Student: How does a binder grip helices where a few greasy side chains lie among lysines and acidic residues? It has to cover the nonpolar surface while accommodating both kinds of charge.

The target is archaeal A-type ATP synthase subunit F: MAKEQVGNIAVVGERALVLGFRLIGVENSFMAEGKKGVEKLLELYKSKKYSLIMASENIKSDMDRKMLDTIETSTNPLVVFIPLPGGKEEESVSELAKRILGVDISG

The starting binder is a nanobody: DVQLVESGGGLVQPGGSLRLSCVASGFNFFLYAMGWVRQAPGKGLEWVSDIYPSGDTYYADSVKGRFAISRDNAKNTLYLQMNRLKPEDTAVYYCARHSSVDTVGSLDGIDIAGQGTQVTVSS

Here is the predicted structure of the unmutated complex.
């Protein structure tokens, strides 16, 4: 019988992304952008503390091909790049976070 | 097997240039901050320069403006371009890996170093 693995979740990205995920309970959310975002993502990846890392898609523009190939094919940790909604505000990010993590807070 | 292999050292006159290379193997090079440290004859280790995985660079004041660190993640290679060399740059230069980016700018957190390459700046 396989158990659902509850792993540690981390988030790295812009303020809106971090706050959106914190609103739904993700405490390991780190504000970092650009090249500092790349550095933080790789540190989280190396740490082996997390089963899932969610990173702003904008971080990709500062990653070289070898970094991208390795990160995008990883299964442990799984790394998911989150595009920020164009023209949408912080509320959109919170709703996106709920959908990704399967959190139902309709109350 | 984690290995760092330096090359490119030699004898050069003051004002000259050298380019050091360090080929890494046995680990995912792009995940790590990398750098150069040096040890002059009869002296302790001195931090020279570091480069983040992202490519951002840091330098000791003594080499700033004269040395340029770079990396090629596709070739697992770290470089140090040394220009306007001075006799006080004479040292064994070691390629070094930091276990964490938090230790960039210092000798702390270097977990692997190569065997070194000799640079001698002399008339």
């Amino acid at each position: 019988m396989a158990k659902e693995q509850v792993g540690n979740i981390a988030v790295v990205g812009e303020r809106a992304l971090v706050l959106g995920f914190r609103l739904i309970g993700v405490e390991n959310s780190f504000m970092a952008e650009g090249k500092k975002g790349v550095e933080k993502l790789l540190e989280l990846y190396k740490s082996k503390k997390y089963s899932l890392i969610m990173a702003s898609e904008n971080i990709k523009s500062d990653m070289d091909r070898k970094m991208l190939d390795t990160i995008e094919t990883s299964t442990n940790p799984l790394v998911v790049f989150i595009p920020l909604p164009g023209g949408k505000e912080e509320e959109s990010v919170s709703e996106l976070a709920k959908r990704i993590l399967g959190v139902d807070i309709s109350g | 097997d984690v290995q760092l292999v330096e090359s490119g050292g030699g004898l050069v006159q003051p004002g000259g240039s050298l380019r050091l290379s360090c080929v890494a193997s046995g680990f995912n090079f792009f995940l790590y901050a990398m750098g150069w440290v040096r040890q002059a004859p009869g002296k302790g280790l001195e931090w020279v320069s570091d480069i983040y995985p992202s490519g951002d660079t840091y330098y000791a004041d003594s080499v700033k403006g004269r040395f340029a660190i770079s990396r090629d993640n596709a070739k697992n290679t770290l470089y140090l371009q040394m220009n306007r060399l001075k006799p006080e740059d004479t040292a064994v230069y070691y390629c070094a890996r930091h276990s964490s980016v938090d230790t960039v700018g210092s000798l702390d957190g270097i977990d692997i170093a190569g065997q070194g390459t000799q640079v001698t700046v002399s008339s």

Tutor: Every structure and outcome here is computed by a model, not measured. Numbering runs sequentially along each chain, without an antibody scheme. A change to the binder is carried forward only if it is predicted to beat the best design so far.

Student: The binder's Tyr52 rests against target Glu39. Is Tyr52Arg predicted to outperform the starting design?

Tutor: No, they perform alike in the model, so tyrosine stays. Arginine forms a salt bridge with Glu39 and binder Phe30 reaches target Leu42, but binder Val101 loses its backbone hydrogen bond to target Glu43. These effects may cancel.

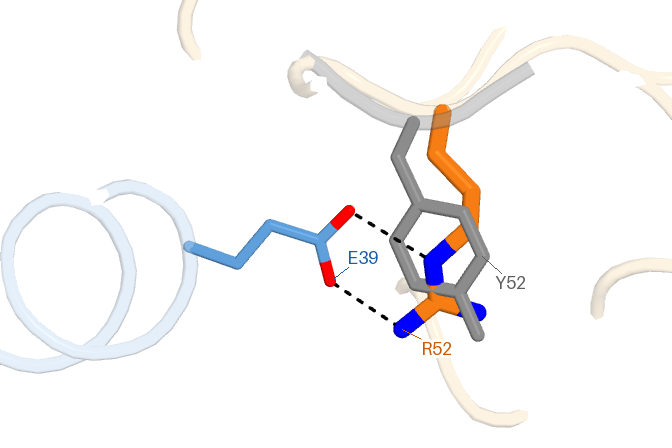
Tyr52Arg beside target Glu39, with the old side chain gray, the new one orange and the target blue. Throughout, dashed lines are the polar contacts of just the one model drawn; some don't hold up in repeat predictions, and the text doesn't count them.

Student: Pro53 touches target Leu42. Is Pro53Asn expected to bind less or more avidly?

Tutor: Less avidly, with no reliable predicted placement. Proline's rigid ring may help shape its loop.

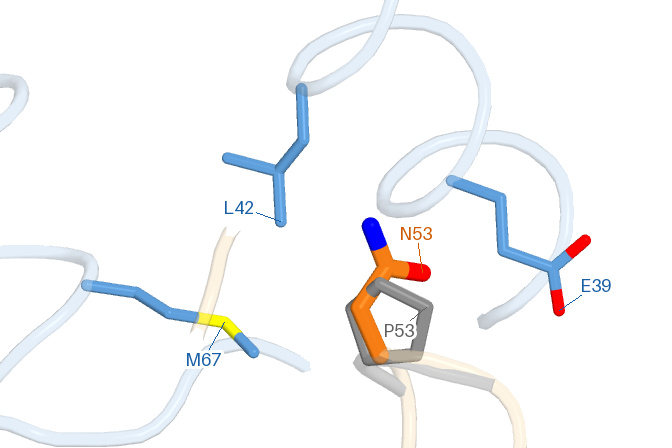
Pro53Asn with target Glu39, Leu42 and Met67.

Student: Would Tyr52Gly, removing the ring that meets target Glu39, raise or lower predicted binding?

Tutor: Lower it, most likely. The bound arrangement is uncertain, but glycine offers no side chain and may loosen the loop.

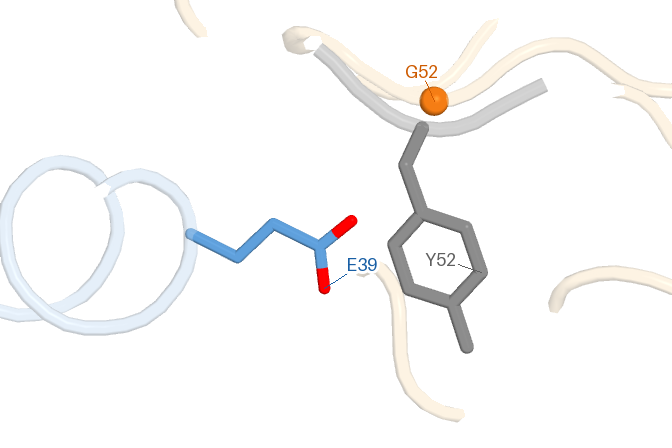
Tyr52Gly beside target Glu39.

Student: Phe30 lies against target Lys66, Met67 and Thr70. Does Phe30Ile outperform the best design so far?

Tutor: No, it is predicted to underperform, and the model cannot place it confidently. A shorter, branched side chain may fail to span that patch.

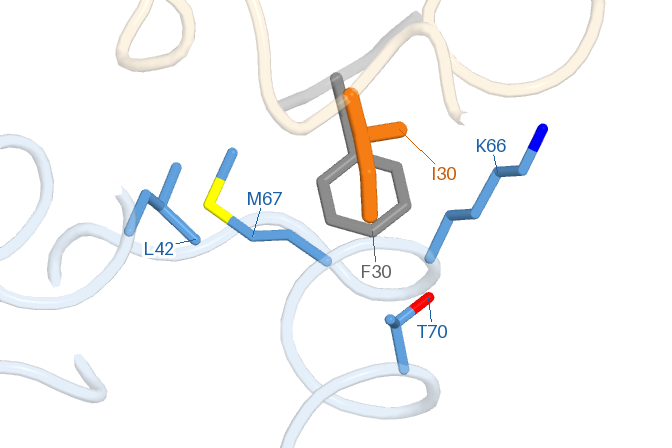
Phe30Ile with target Leu42, Lys66, Met67 and Thr70.

Student: On that same patch, does Phe30Trp bind less or more avidly?

Tutor: Less avidly, by prediction. Tryptophan adds contacts with target Leu42 and Ile71, but binder Asn76 loses its hydrogen bond to target Lys66. Together with isoleucine, this suggests that shape matters more than extra contact.

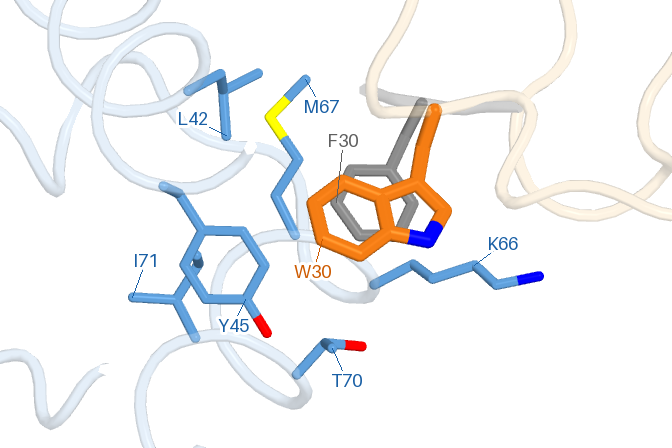
Phe30Trp with target Leu42, Lys66, Met67, Thr70 and Ile71.

Student: Leu31 touches target Leu42, Tyr45 and Lys46, with a backbone hydrogen bond to that lysine. Would Leu31Val raise or lower binding?

Tutor: The model expects it to lower binding and offers no dependable structure. Valine may be too short to fill the space.

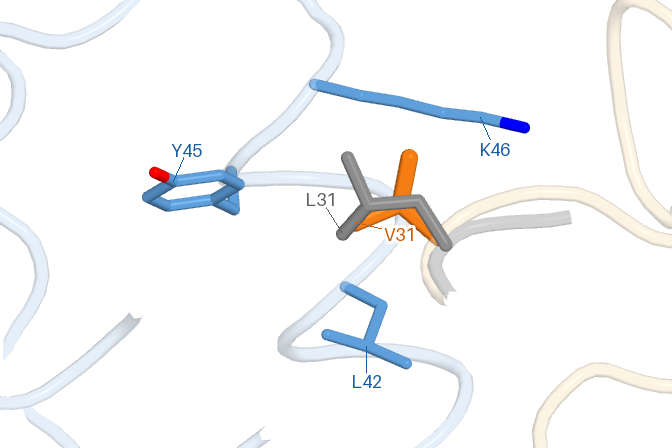
Leu31Val with target Leu42, Tyr45 and Lys46.

Student: Back at the tyrosine against target Glu39, does Tyr52Asp outperform the best design so far?

Tutor: No, its predicted binding is far worse. No trustworthy placement emerges, though repulsion between aspartate and glutamate is a plausible cause.

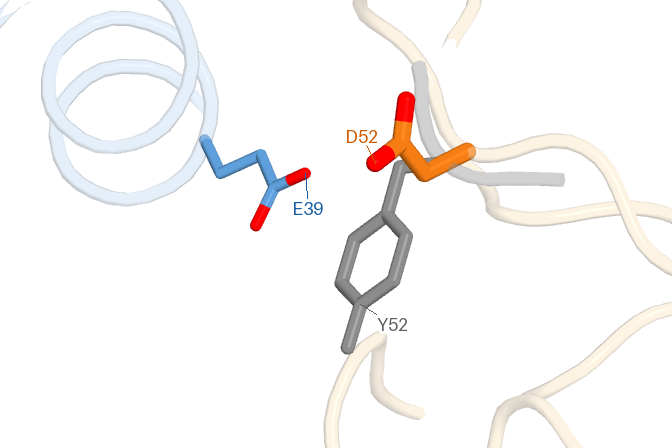
Tyr52Asp beside target Glu39.

Student: Ser54 nestles against target Lys35, Val38 and Glu39, hydrogen bonding to the glutamate. Does Ser54Tyr bind less or more avidly?

Tutor: Far less avidly in the model, with its position unresolved. The large ring probably cannot fit where serine makes its hydrogen bond.

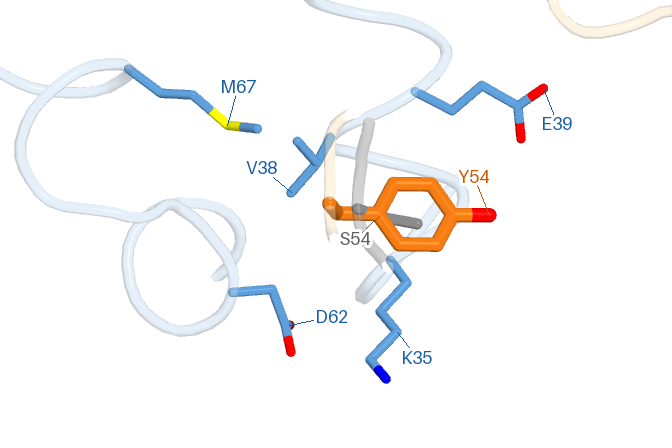
Ser54Tyr with target Lys35, Val38 and Glu39.

Student: Would Pro53Ile, at the contact with target Leu42, raise or lower predicted binding?

Tutor: Lower it, most likely. Its contacts are uncertain, but being nonpolar seems insufficient to replace proline.

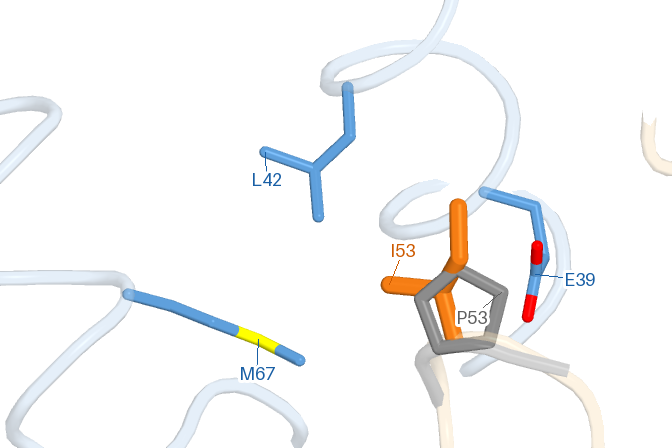
Pro53Ile with target Glu39, Leu42 and Met67.

Student: Phe29 has no consistent contact with the target. Does Phe29Leu outperform the best design so far?

Tutor: Yes, it is predicted to, and it is carried forward. Leucine makes no consistent contact either, but its surroundings shift. Binder Phe30 now meets target Leu42, and binder Asn73 leans on target Lys66. Meanwhile, binder Leu31 and Pro53 lose their packing against target Lys46 and Leu42 respectively, and binder Asn76 loses its hydrogen bond to Lys66. The loop may sit differently, though these contacts alone do not explain the gain.

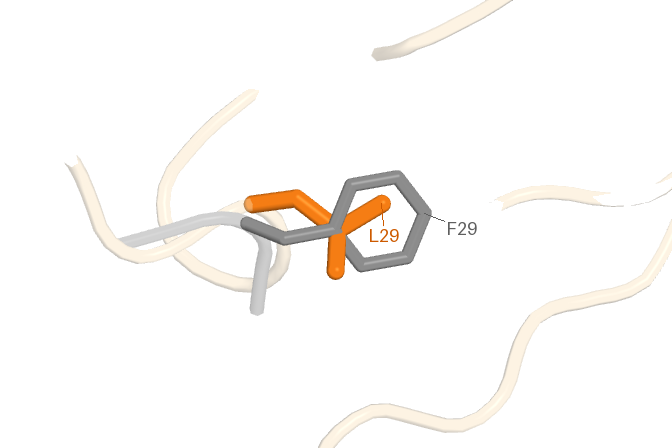
Phe29Leu, with no target residue close enough to draw.

Student: Pro53 now only grazes target Glu39, Leu42 and Met67. In this round, does Pro53Asn bind less or more avidly?

Tutor: Far less avidly, the model predicts. Asparagine presses against Glu39 and Leu42, but binder Ser54 loses its hydrogen bond to Glu39. Proline may matter because it positions its neighbour.

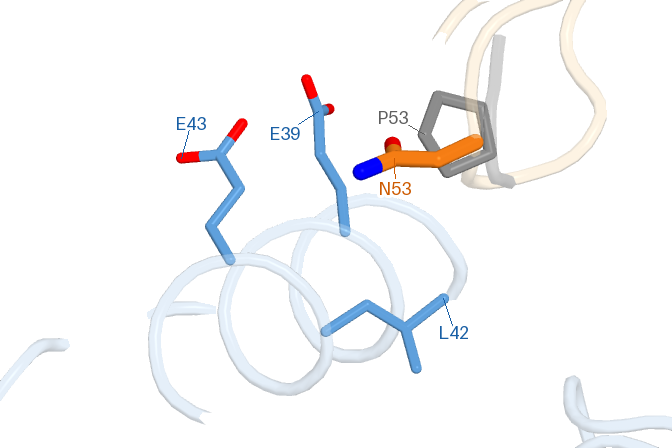
Pro53Asn with target Glu39, Leu42 and Glu43.

Student: Val101 now has no lasting target contact. Would Val101Pro raise or lower binding?

Tutor: Neither; predicted binding is about unchanged. Proline also finds no regular partner, which may explain the indifference.

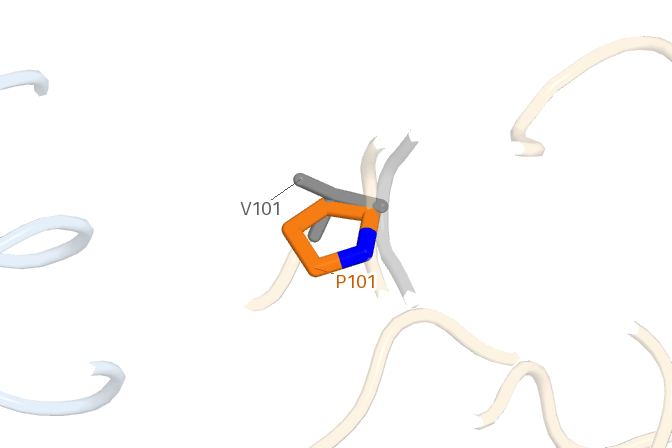
Val101Pro, with no target residue in drawing range.

Student: Leu107 also lacks a stable contact. Does Leu107Val outperform the best design so far?

Tutor: No, they are predicted to perform alike. Valine engages the target no more than leucine does, so the interface probably feels little difference.

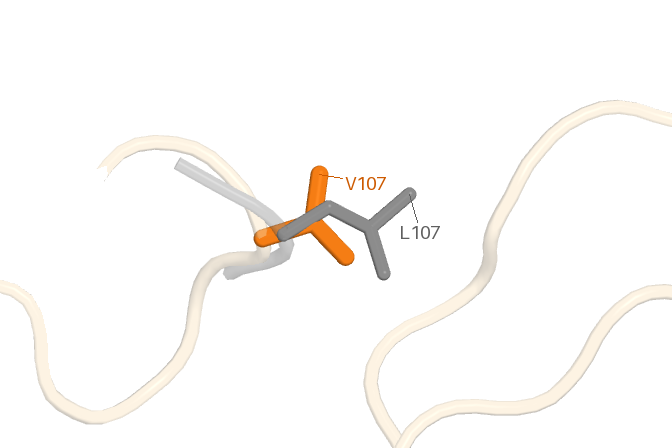
Leu107Val, with no target residue near enough to show.

Student: Tyr52 still rests on target Glu39. With Leu29 in the binder, does Tyr52Arg bind less or more avidly?

Tutor: More avidly in the model, so it is kept. Arginine forms a salt bridge with Glu39, and this time no other contact is lost. That may be why the charge pairing now pays off: a change's value can depend on the rest of the design.

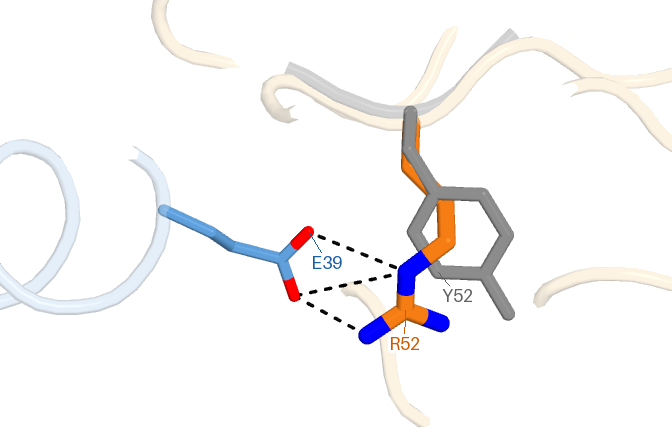
Tyr52Arg beside target Glu39.

Student: Val101 now brushes target Glu39. Would Val101Asn raise or lower predicted binding?

Tutor: Neither, most likely, so valine stays. Asparagine also just brushes Glu39. Binder Leu31 regains packing against target Lys46, and binder Ser54 adds a backbone hydrogen bond to Glu39, but the contacts do not explain why no benefit follows.

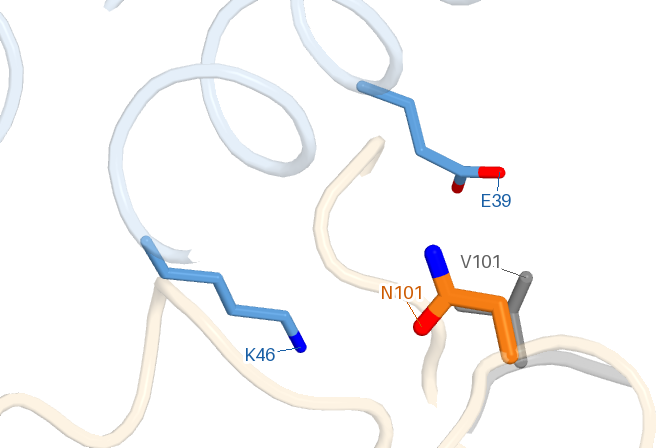
Val101Asn with target Glu39 and Lys46.

Student: Pro53 now sits against target Glu39. Does Pro53Tyr outperform the best design so far?

Tutor: No, it is predicted to fall far behind. Tyrosine touches target Glu39, Leu42 and Glu43 and hydrogen bonds to target Lys46, yet binder Arg52 ends up near the like charge of target Lys36. As with asparagine and isoleucine, losing proline may disturb the loop's shape.

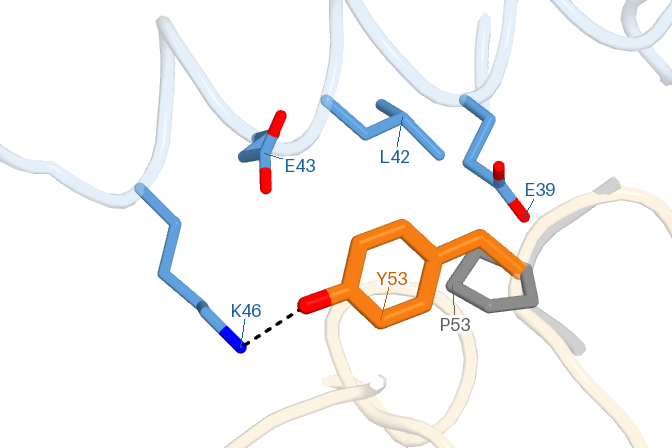
Pro53Tyr with target Glu39, Leu42, Glu43 and Lys46.

Student: Tyr32 lies against target Lys46. Does Tyr32Leu bind less or more avidly?

Tutor: Less avidly, by prediction. Leucine still touches Lys46, but binder Leu31 loses its backbone hydrogen bond to that residue. The aromatic ring may help keep those partners aligned.

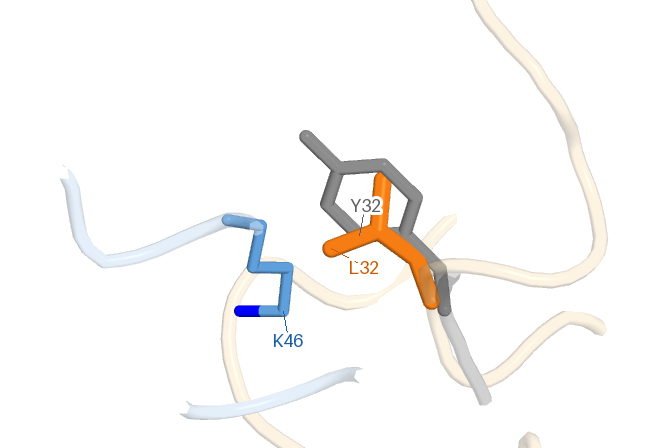
Tyr32Leu beside target Lys46.

Student: Leu31 makes that hydrogen bond and contacts target Leu42 and Tyr45. Would Leu31Trp raise or lower predicted binding?

Tutor: Lower it greatly, most likely. Tryptophan keeps those interactions and adds packing against target Lys46, Thr70 and Ile71, but binder Phe30 loses target Leu42, Lys66 and Thr70. Target Lys36 gains a salt bridge with binder Asp56 while coming close to the positive binder Arg52. The bulky ring probably displaces Phe30. With valine also faring worse, leucine seems well sized here.

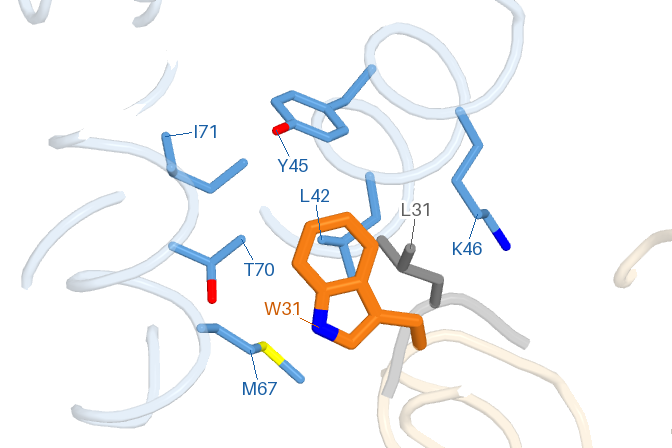
Leu31Trp with target Leu42, Tyr45, Lys46, Thr70 and Ile71.

Student: Which design is best overall?

Tutor: The one carrying Phe29Leu and Tyr52Arg. Its predicted binding is far better than the starting design's, though the modelled interface is only moderately confident.

Its sequence is: DVQLVESGGGLVQPGGSLRLSCVASGFNLFLYAMGWVRQAPGKGLEWVSDIRPSGDTYYADSVKGRFAISRDNAKNTLYLQMNRLKPEDTAVYYCARHSSVDTVGSLDGIDIAGQGTQVTVSS

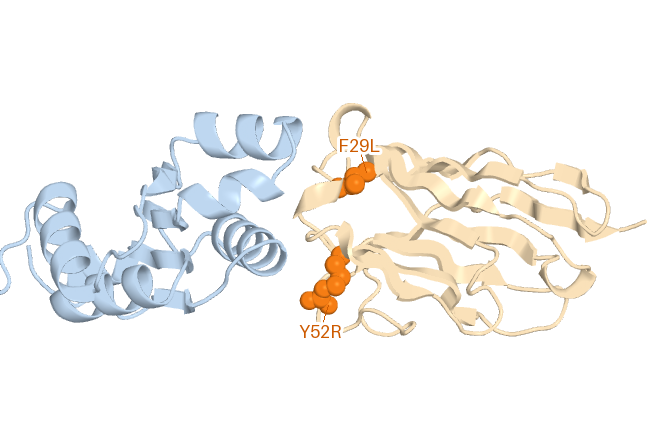
The final complex, with the target pale blue, the binder pale orange, and the Phe29Leu and Tyr52Arg side chains as orange spheres.

Student: What does this target want from a binder?

Tutor: The predictions favor closely fitted nonpolar side chains bordered by matching polar ones. Binder Phe30 covers target Leu42, Lys66, Met67 and Thr70, while binder Leu31 meets target Leu42 and Tyr45. The binder's aromatic Tyr32 appears to support the backbone hydrogen bond between Leu31 and target Lys46, and leucine at binder position 29 seems to help indirectly.

Along the polar edge, they favor the binder's positive Arg52 and small, hydrogen-bonding Ser54 facing target Glu39, with rigid Pro53 between them. Binder Asp56 pairs with target Lys35, and binder Asn73 hydrogen bonds to target Asp64, though no round tests either.

In the binder, the predictions argue against aspartate or glycine at 52, replacing Pro53, a bulky ring at 54, and shrinking or enlarging 30 and 31. A larger side chain can touch more of this target and still cost its neighbours their fit.